Designing a minibinder against a bacterial transmembrane protein

The starting design is a helical minibinder of 64 residues that lays its second and third helices against a helical patch of the target. The target is a bacterial transmembrane protein, of which this sequence may be a single domain.

Target: MPSTPADVLDFWFDSATEALWFARSDAFDARIRERFGDTLTAARRGDLDDWAQTPDGWLALLIVRDQFSRNLYRNDARAWSDDQATQAIALEGMARGLDLGLSPLQRVFAYLPLEHAESTDLQKHCVRLFEGLAASQPAATRSRFDDFLDYARHHHDVIERFGRFPHRNAVLGRTDTPAEQAYMASPGAGF

Starting design: MDDPREIIRRFREAYQDDGFEVDFSDLFEIYASMSSIDSAEEREEAAELMRFFARRLLRQRAER

Predicted starting complex, target first:
């Protein structure tokens, strides 16, 4: 059976999956590869672009392109090589207000493609989106969204400082500057 | 920020130019201008330009 937007969203937002969103797990990666590997290939070919007609389909497409590529392509330039296409899809959907049809937690993943951009403009906009999202949360849930905002600000600060993510340099065959070398030696490098 | 109508006019002209190379800053410029547009008709036009140029940028990447 071919994967659907619902298959992707049911998988990703299952409570057991939430614990693994930002963790490194070979078993989790293998599960994504087995279940959604063909879906990622189809997405990168443009075969799933019509998913972006609805908020759920658009979010599912963004998760496949942005998140699953990172799970499937460890230490591989393909984790990032399609990022600009994903960012274009994200911006086009936001221009239509598709993010406004999503829950706050779902919006986090709709905005993450912008957080991953080696672009000052996208980084500034991404921080503004996460600021708005955190400000919209009641006190009981605010701290979780402040954490998401903190990550967005950290990504922005790296791009503001270097114009790119130095942790990608080795895989992309890019030579570190002395400043990037010093940064890569710090505990927070690489997120 | 430039007048949103001037931004729309520039990209409407670019729409007719098959040789126009769109980059990501162009896409963002259209997107950012939409918050300043009061007219529903003009917002819809900006959204259409956004859709068109997003697809052109994707096509350009595929041809690299």
């Amino acid at each position: 059976m071919p994967s659907t937007p619902a298959d992707v969203l049911d998988f990703w937002f299952d409570s057991a999956t939430e614990a693994l969103w930002f963790a490194r797990s070979d078993a989790f990666d293998a599960r994504i590869r087995e279940r959604f590997g063909d879906t990622l290939t189809a997405a990168r070919r443009g075969d799933l672009d019509d998913w972006a007609q609805t908020p759920d389909g658009w979010l599912a497409l963004l998760i496949v392109r942005d998140q699953f590529s990172r799970n499937l392509y460890r230490n591989d330039a393909r984790a990032w090589s399609d990022d600009q296409a994903t960012q274009a899809i994200a911006l086009e959907g936001m221009a239509r207000g598709l993010d406004l049809g999503l829950s706050p937690l779902q919006r986090v993943f709709a905005y993450l493609p912008l957080e991953h951009a080696e672009s000052t403009d996208l980084q500034k906009h991404c921080v503004r989106l996460f600021e708005g999202l955190a400000a919209s949360q009641p006190a009981a849930t605010r701290s979780r969204f402040d954490d998401f905002l903190d990550y967005a600000r950290h990504h922005h600060d790296v791009i503001e400082r270097f114009g790119r993510f130095p942790h990608r340099n080795a895989v992309l065959g890019r030579t570190d500057t002395p400043a990037e070398q010093a940064y890569m030696a710090s505990p927070g490098a690489g997120f | 920020m430039d007048d949103p109508r001037e931004i729309i006019r520039r990209f409407r002209e670019a729409y007719q130019d098959d040789g126009f190379e769109v980059d990501f800053s162009d896409l963002f410029e259209i997107y950012a201008s939409m918050s300043s547009i009061d007219s529903a008709e003009e917002r819809e036009e900006a959204a259409e330009l956004m859709r068109f140029f997003a697809r052109r940028l994707l096509r350009q990447r595929a041809e690299r």

From the binder's second helix, F24, L27, F28, Y31 and M34 cover a surface that includes the target's A88, L91, A95, L122 and H125. From the third, M50, R51 and A54 gather around the target's E92, while L58 and R61 lie by its A85. All structures and binding outcomes here are computed, and none has been checked by experiment. Each mutant changes one binder residue and is compared with the incumbent, the best design so far.

1. What comes of changing R to S at position 51? The arginine, on the third helix, rests against the target's E92 and lies near its R96. Computed binding goes up sharply, and this mutant becomes the incumbent. S51 keeps the contact with E92 and adds a hydrogen bond to it, while the binder's M50 now reaches the target's A95. The gain probably comes from removing a positive charge near R96 and supplying a small hydroxyl group that suits the glutamate.

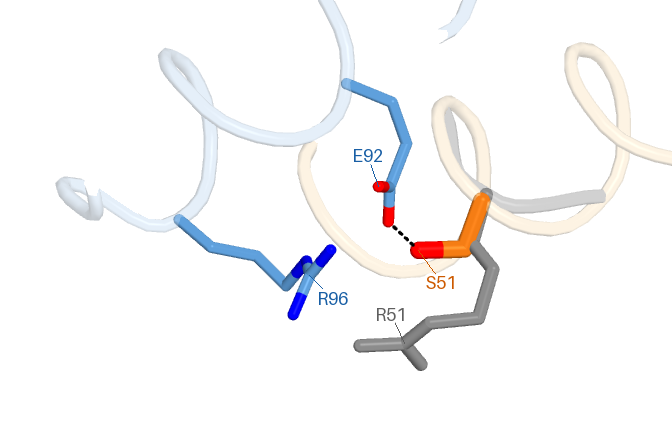
R to S at position 51 beside the target's E92 and R96, with the old side chain in gray, the new one in orange and target residues in blue. Each close-up shows one of several predicted models, with close polar atoms joined by dashes; the text counts only contacts that most of the models share.

2. How does M to L at position 50 fare? This third-helix methionine spans the target's L91, E92 and A95. The mutant is predicted to bind worse, so M50 stays. Leucine touches only E92, and the binder's A54 loses its own contact with that residue. Although both side chains are hydrophobic, the shorter, branched leucine seems unable to follow the surface as flexible methionine does.

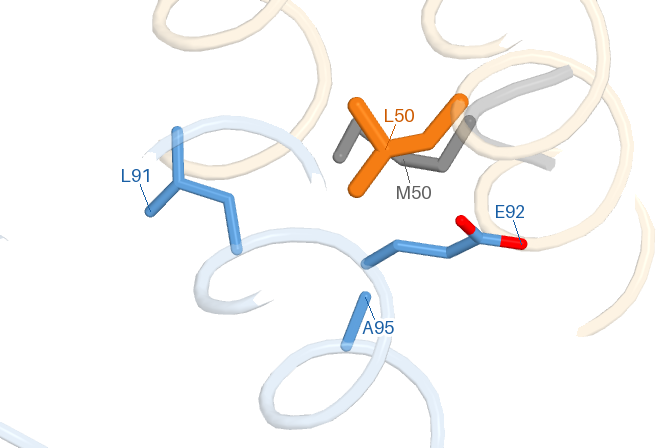
M to L at position 50, with the target's L91, E92 and A95.

3. What about M to V at position 34? Here the methionine extends from the second helix to the target's A95. Computed binding goes down, and the mutation is dropped. Valine only grazes A95, which suggests that a longer side chain is needed to bridge the gap.

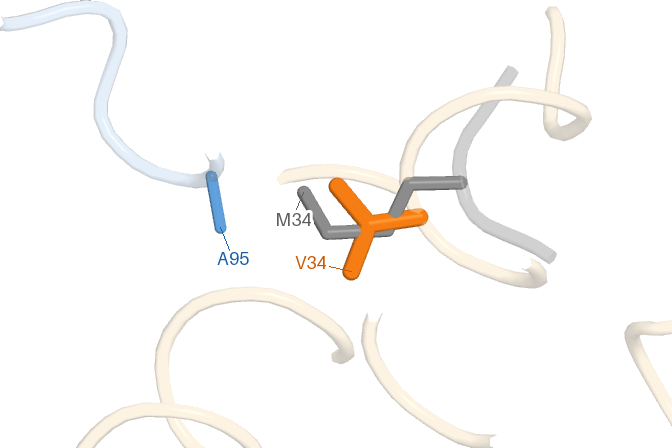
M to V at position 34, next to the target's A95.

4. What does L to H at position 58 do? In the incumbent, this third-helix leucine sits against the target's A85. The change is predicted to destabilize the complex severely and is not kept. No reliable binding pose emerges, so the histidine's contacts are unknown. A polar ring is plausibly a poor partner for the methyl group of an alanine.

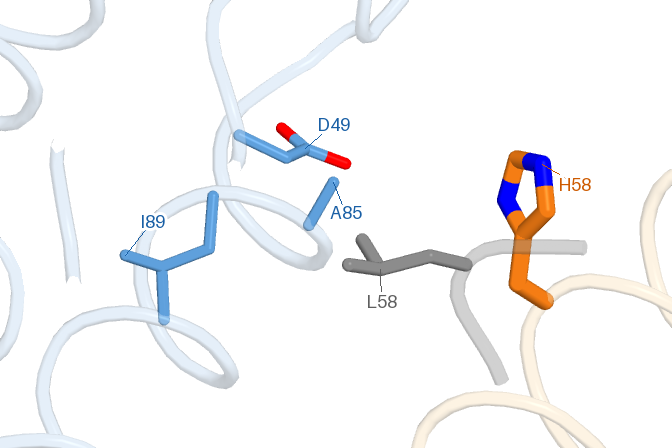
L to H at position 58, shown with the target's D49, A85 and I89.

5. And S to Y at position 51? The serine nestles against the target's E92 and hydrogen-bonds to it. This mutant is expected to be a much weaker binder, and S51 remains. Tyrosine still touches E92 but makes no hydrogen bond there. Its hydroxyl sits at the far end of a bulky ring, probably out of position to do the serine's job.

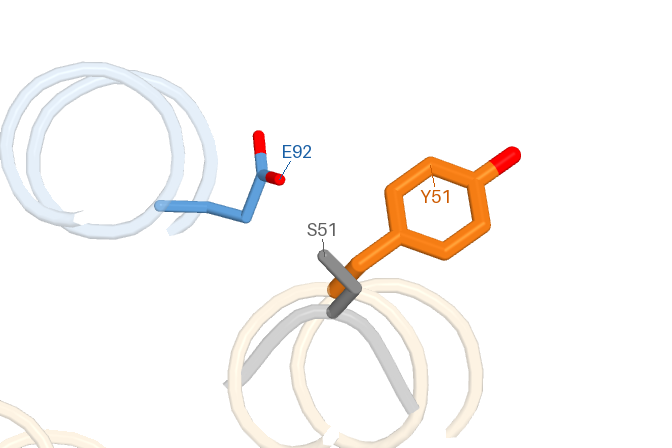
S to Y at position 51, beside the target's E92.

6. What follows from L to N at position 27? The leucine, on the second helix, covers the target's A88. Computed binding goes down steeply, so the incumbent stands. The mutant cannot be placed on the target with confidence. Asparagine is close to leucine in size, so the likely trouble is burying a polar amide against a surface that offers it little to bond with.

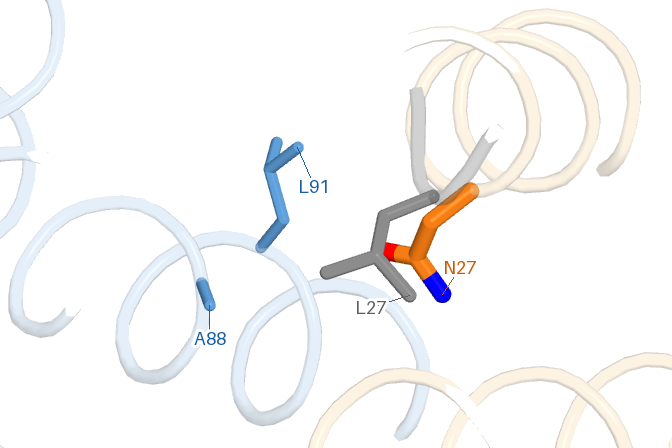
L to N at position 27, with the mutant laid onto the earlier design's pose near the target's A88 and L91.

7. How does the complex respond to Y to L at position 31? This second-helix tyrosine lies against the target's L91, M94, A95 and H125, and hydrogen-bonds to the histidine. The mutant is predicted to bind far worse and is set aside. Its pose is too uncertain to read contacts from. Leucine lacks both the broad ring and the hydroxyl, and either loss could be responsible.

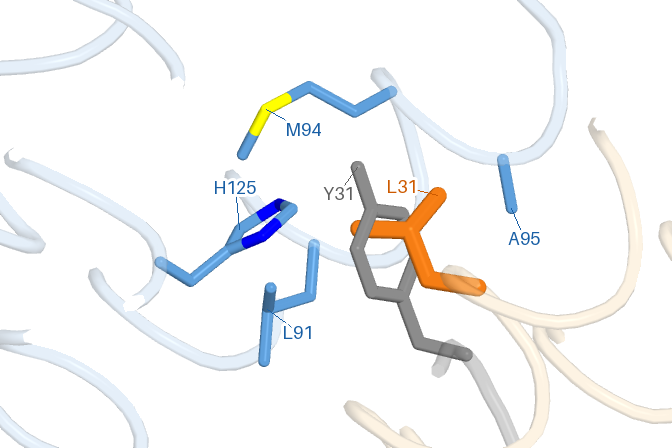
Y to L at position 31, among the target's L91, M94, A95 and H125.

8. What is the effect of M to S at position 1? The methionine sits in a loop at the start of the binder and has no lasting contact with the target. Computed binding is essentially unchanged, and the incumbent keeps its place. Serine also stays clear of the target, presumably leaving the interface as it was.

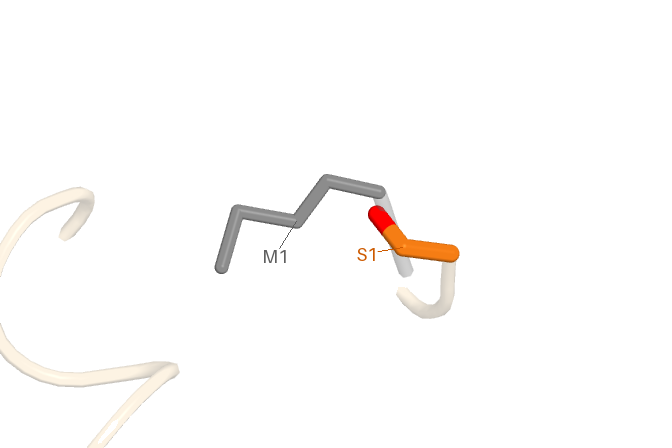
M to S at position 1, with no target residue close enough to draw.

9. What happens with R to P at position 61? Near the end of the third helix, the incumbent's arginine hydrogen-bonds to the target's Q84 and the backbone of S81, and leans on A85. The mutation is expected to hurt badly and is discarded. Proline makes no consistent contact with the target, though the binder's F24 picks up one with Q84. Proline has little reach and no backbone NH, so it probably leaves this patch uncovered and may also disturb the helix.

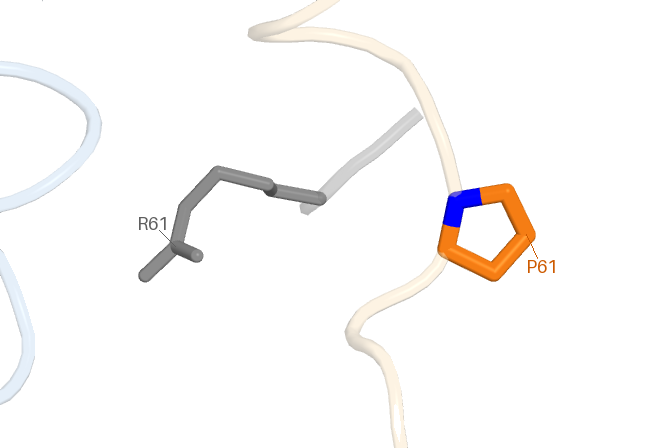
R to P at position 61, with the old binder laid onto the new pose and no target residue close enough to draw.

10. How does A to Y at position 54 turn out? This third-helix alanine sits against the target's E92. Computed binding goes down by a wide margin, so A54 is retained. Tyrosine touches more of the target, reaching A88 and I89 as well as E92, but the binder's R61 loses its hydrogen bond to the target's S81 backbone. The ring may wedge the helix out of its close fit, at a cost that the extra contacts cannot repay.

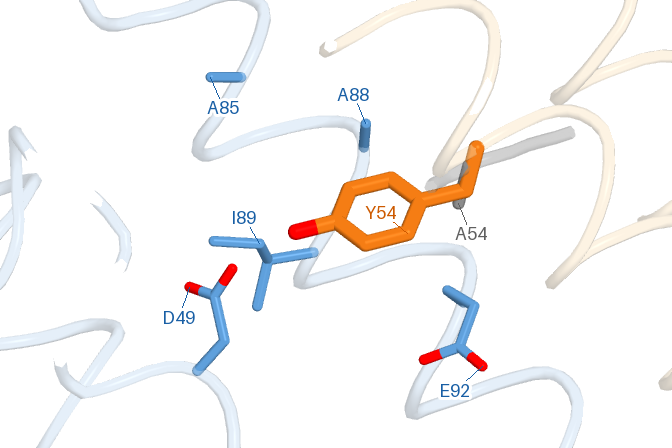
A to Y at position 54, surrounded by the target's D49, A85, A88, I89 and E92.

11. What does S to E at position 51 bring? The serine's partner is the target's E92, which accepts its hydrogen bond. The mutation is predicted to destabilize the complex, and serine stays. E51 loses that bond and puts a negative charge near E92, which likely outweighs a new contact between the binder's L58 and the target's I89. With the target's E92 and R96 both nearby, a long side chain of either charge appears to meet repulsion.

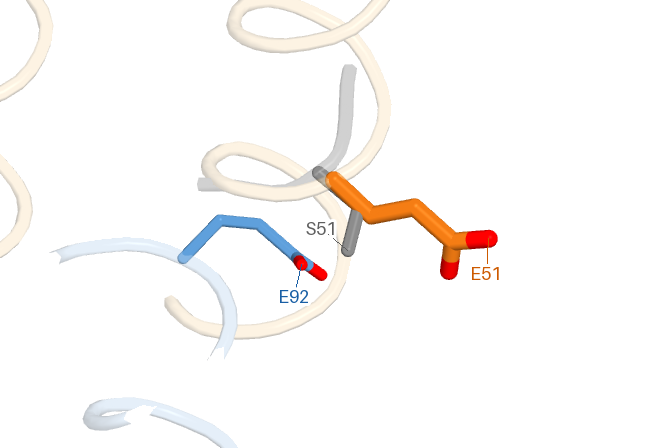
S to E at position 51, near the target's E92.

12. What about R to L at position 61? The arginine touches the target's A85 and hydrogen-bonds to Q84 and the S81 backbone. The mutant is expected to be a stronger binder and takes over as the incumbent, carrying both S51 and L61. Leucine gives up the hydrogen bonds but fits against Q84 and A85, and the binder's L58 gains contact with the target's I89. Nonpolar packing seems to be worth more here than those bonds, and leucine, unlike proline, provides it while sitting comfortably in a helix.

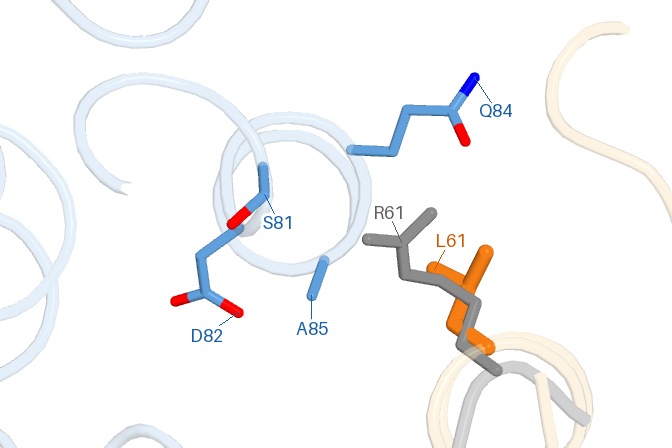
R to L at position 61, with the target's S81, D82, Q84 and A85.

13. Where does F to M at position 24 lead? This second-helix phenylalanine contacts the target's Q87, A88, L91 and L122. Computed binding goes up, and M24 joins S51 and L61 in the new incumbent. Methionine keeps only the contacts with Q87 and A88, so the contacts alone do not explain the gain. A flexible chain may simply settle more easily here than a rigid ring.

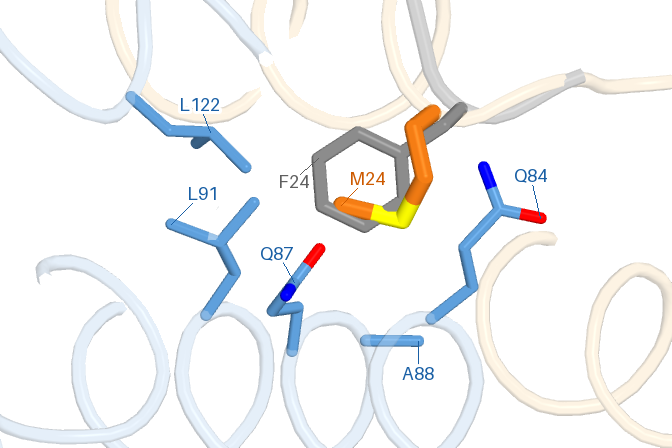
F to M at position 24, shown with the target's Q84, Q87, A88, L91 and L122.

14. What comes of R to K at position 43? The arginine lies on the third helix without any persistent target contact. The mutant is predicted to bind about as well as the incumbent and is not adopted. Lysine keeps the positive charge and likewise stays off the target, which probably accounts for the tie.

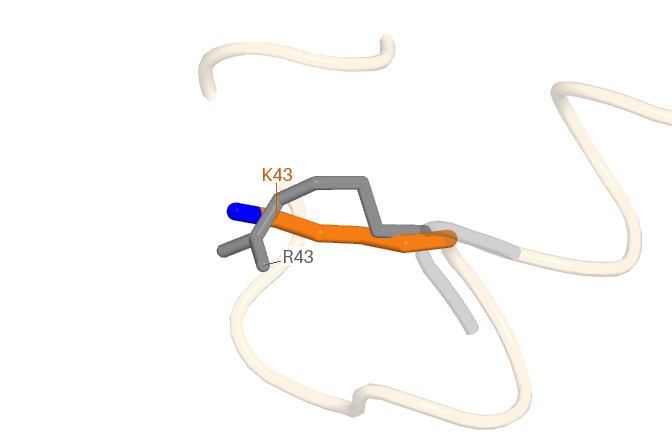
R to K at position 43, where no target residue is near enough to draw.

15. How does A to Q at position 47 fare? This alanine, also on the third helix, has no regular contact with the target. Computed binding holds roughly level, and the incumbent is unchanged. Glutamine does reach the target's R96, but a touch at the rim of the interface apparently adds little.

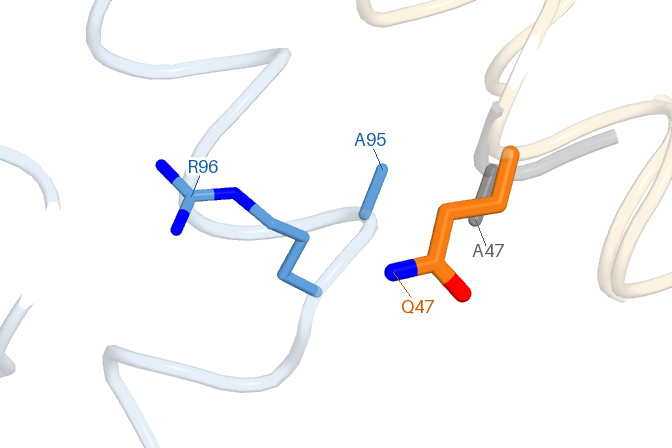
A to Q at position 47, near the target's A95 and R96.

16. What does A to N at position 54 do? The alanine's methyl group lies against the target's E92. The mutation is expected to hurt greatly and is left out. No dependable pose is found for this mutant. With tyrosine also faring poorly here, the simplest inference is that there is little room for anything larger than alanine.

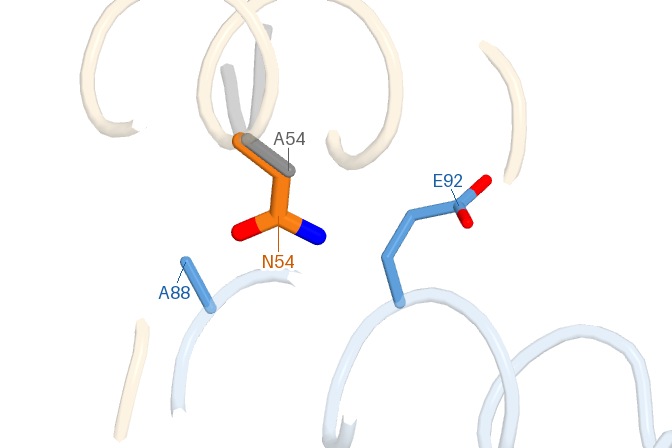
A to N at position 54, with the mutant laid onto the earlier design's pose by the target's A88 and E92.

The best design overall carries R to S at position 51, R to L at position 61 and F to M at position 24. It is predicted to bind far better than the starting design, with a confidently modelled interface.

Final design: MDDPREIIRRFREAYQDDGFEVDMSDLFEIYASMSSIDSAEEREEAAELMSFFARRLLRQLAER

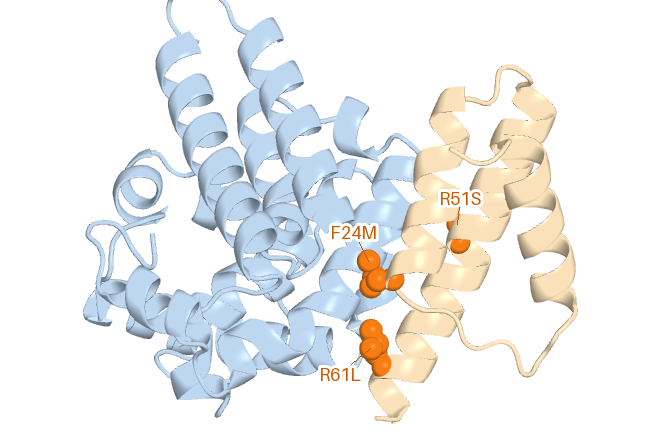
The whole final complex, with the target in pale blue, the binder in pale orange and the side chains that differ from the start as orange spheres.

For this target, the predictions favor a mostly nonpolar face built from two helices. On the binder's second helix, they favor methionine over phenylalanine at 24, leucine at 27 against the target's A88, tyrosine at 31 bonding to its H125, and the reach of methionine at 34. The binder's F28 also contacts the target's L91, D121, L122 and H125, though it was never varied. On the third helix, they favor flexible methionine at 50, small side chains facing the target's E92 (a hydrogen-bonding serine at 51 and alanine at 54), and leucines at 58 and 61 over its Q84, A85 and I89.

The predictions argue against polar replacements at binder positions 27 and 58, shorter side chains at 31, 34 and 50, bulk or charge at 51, larger residues at 54, and proline at 61. The changes tried at 1, 43 and 47 make little computed difference, and touching more of the target does not by itself improve predicted binding.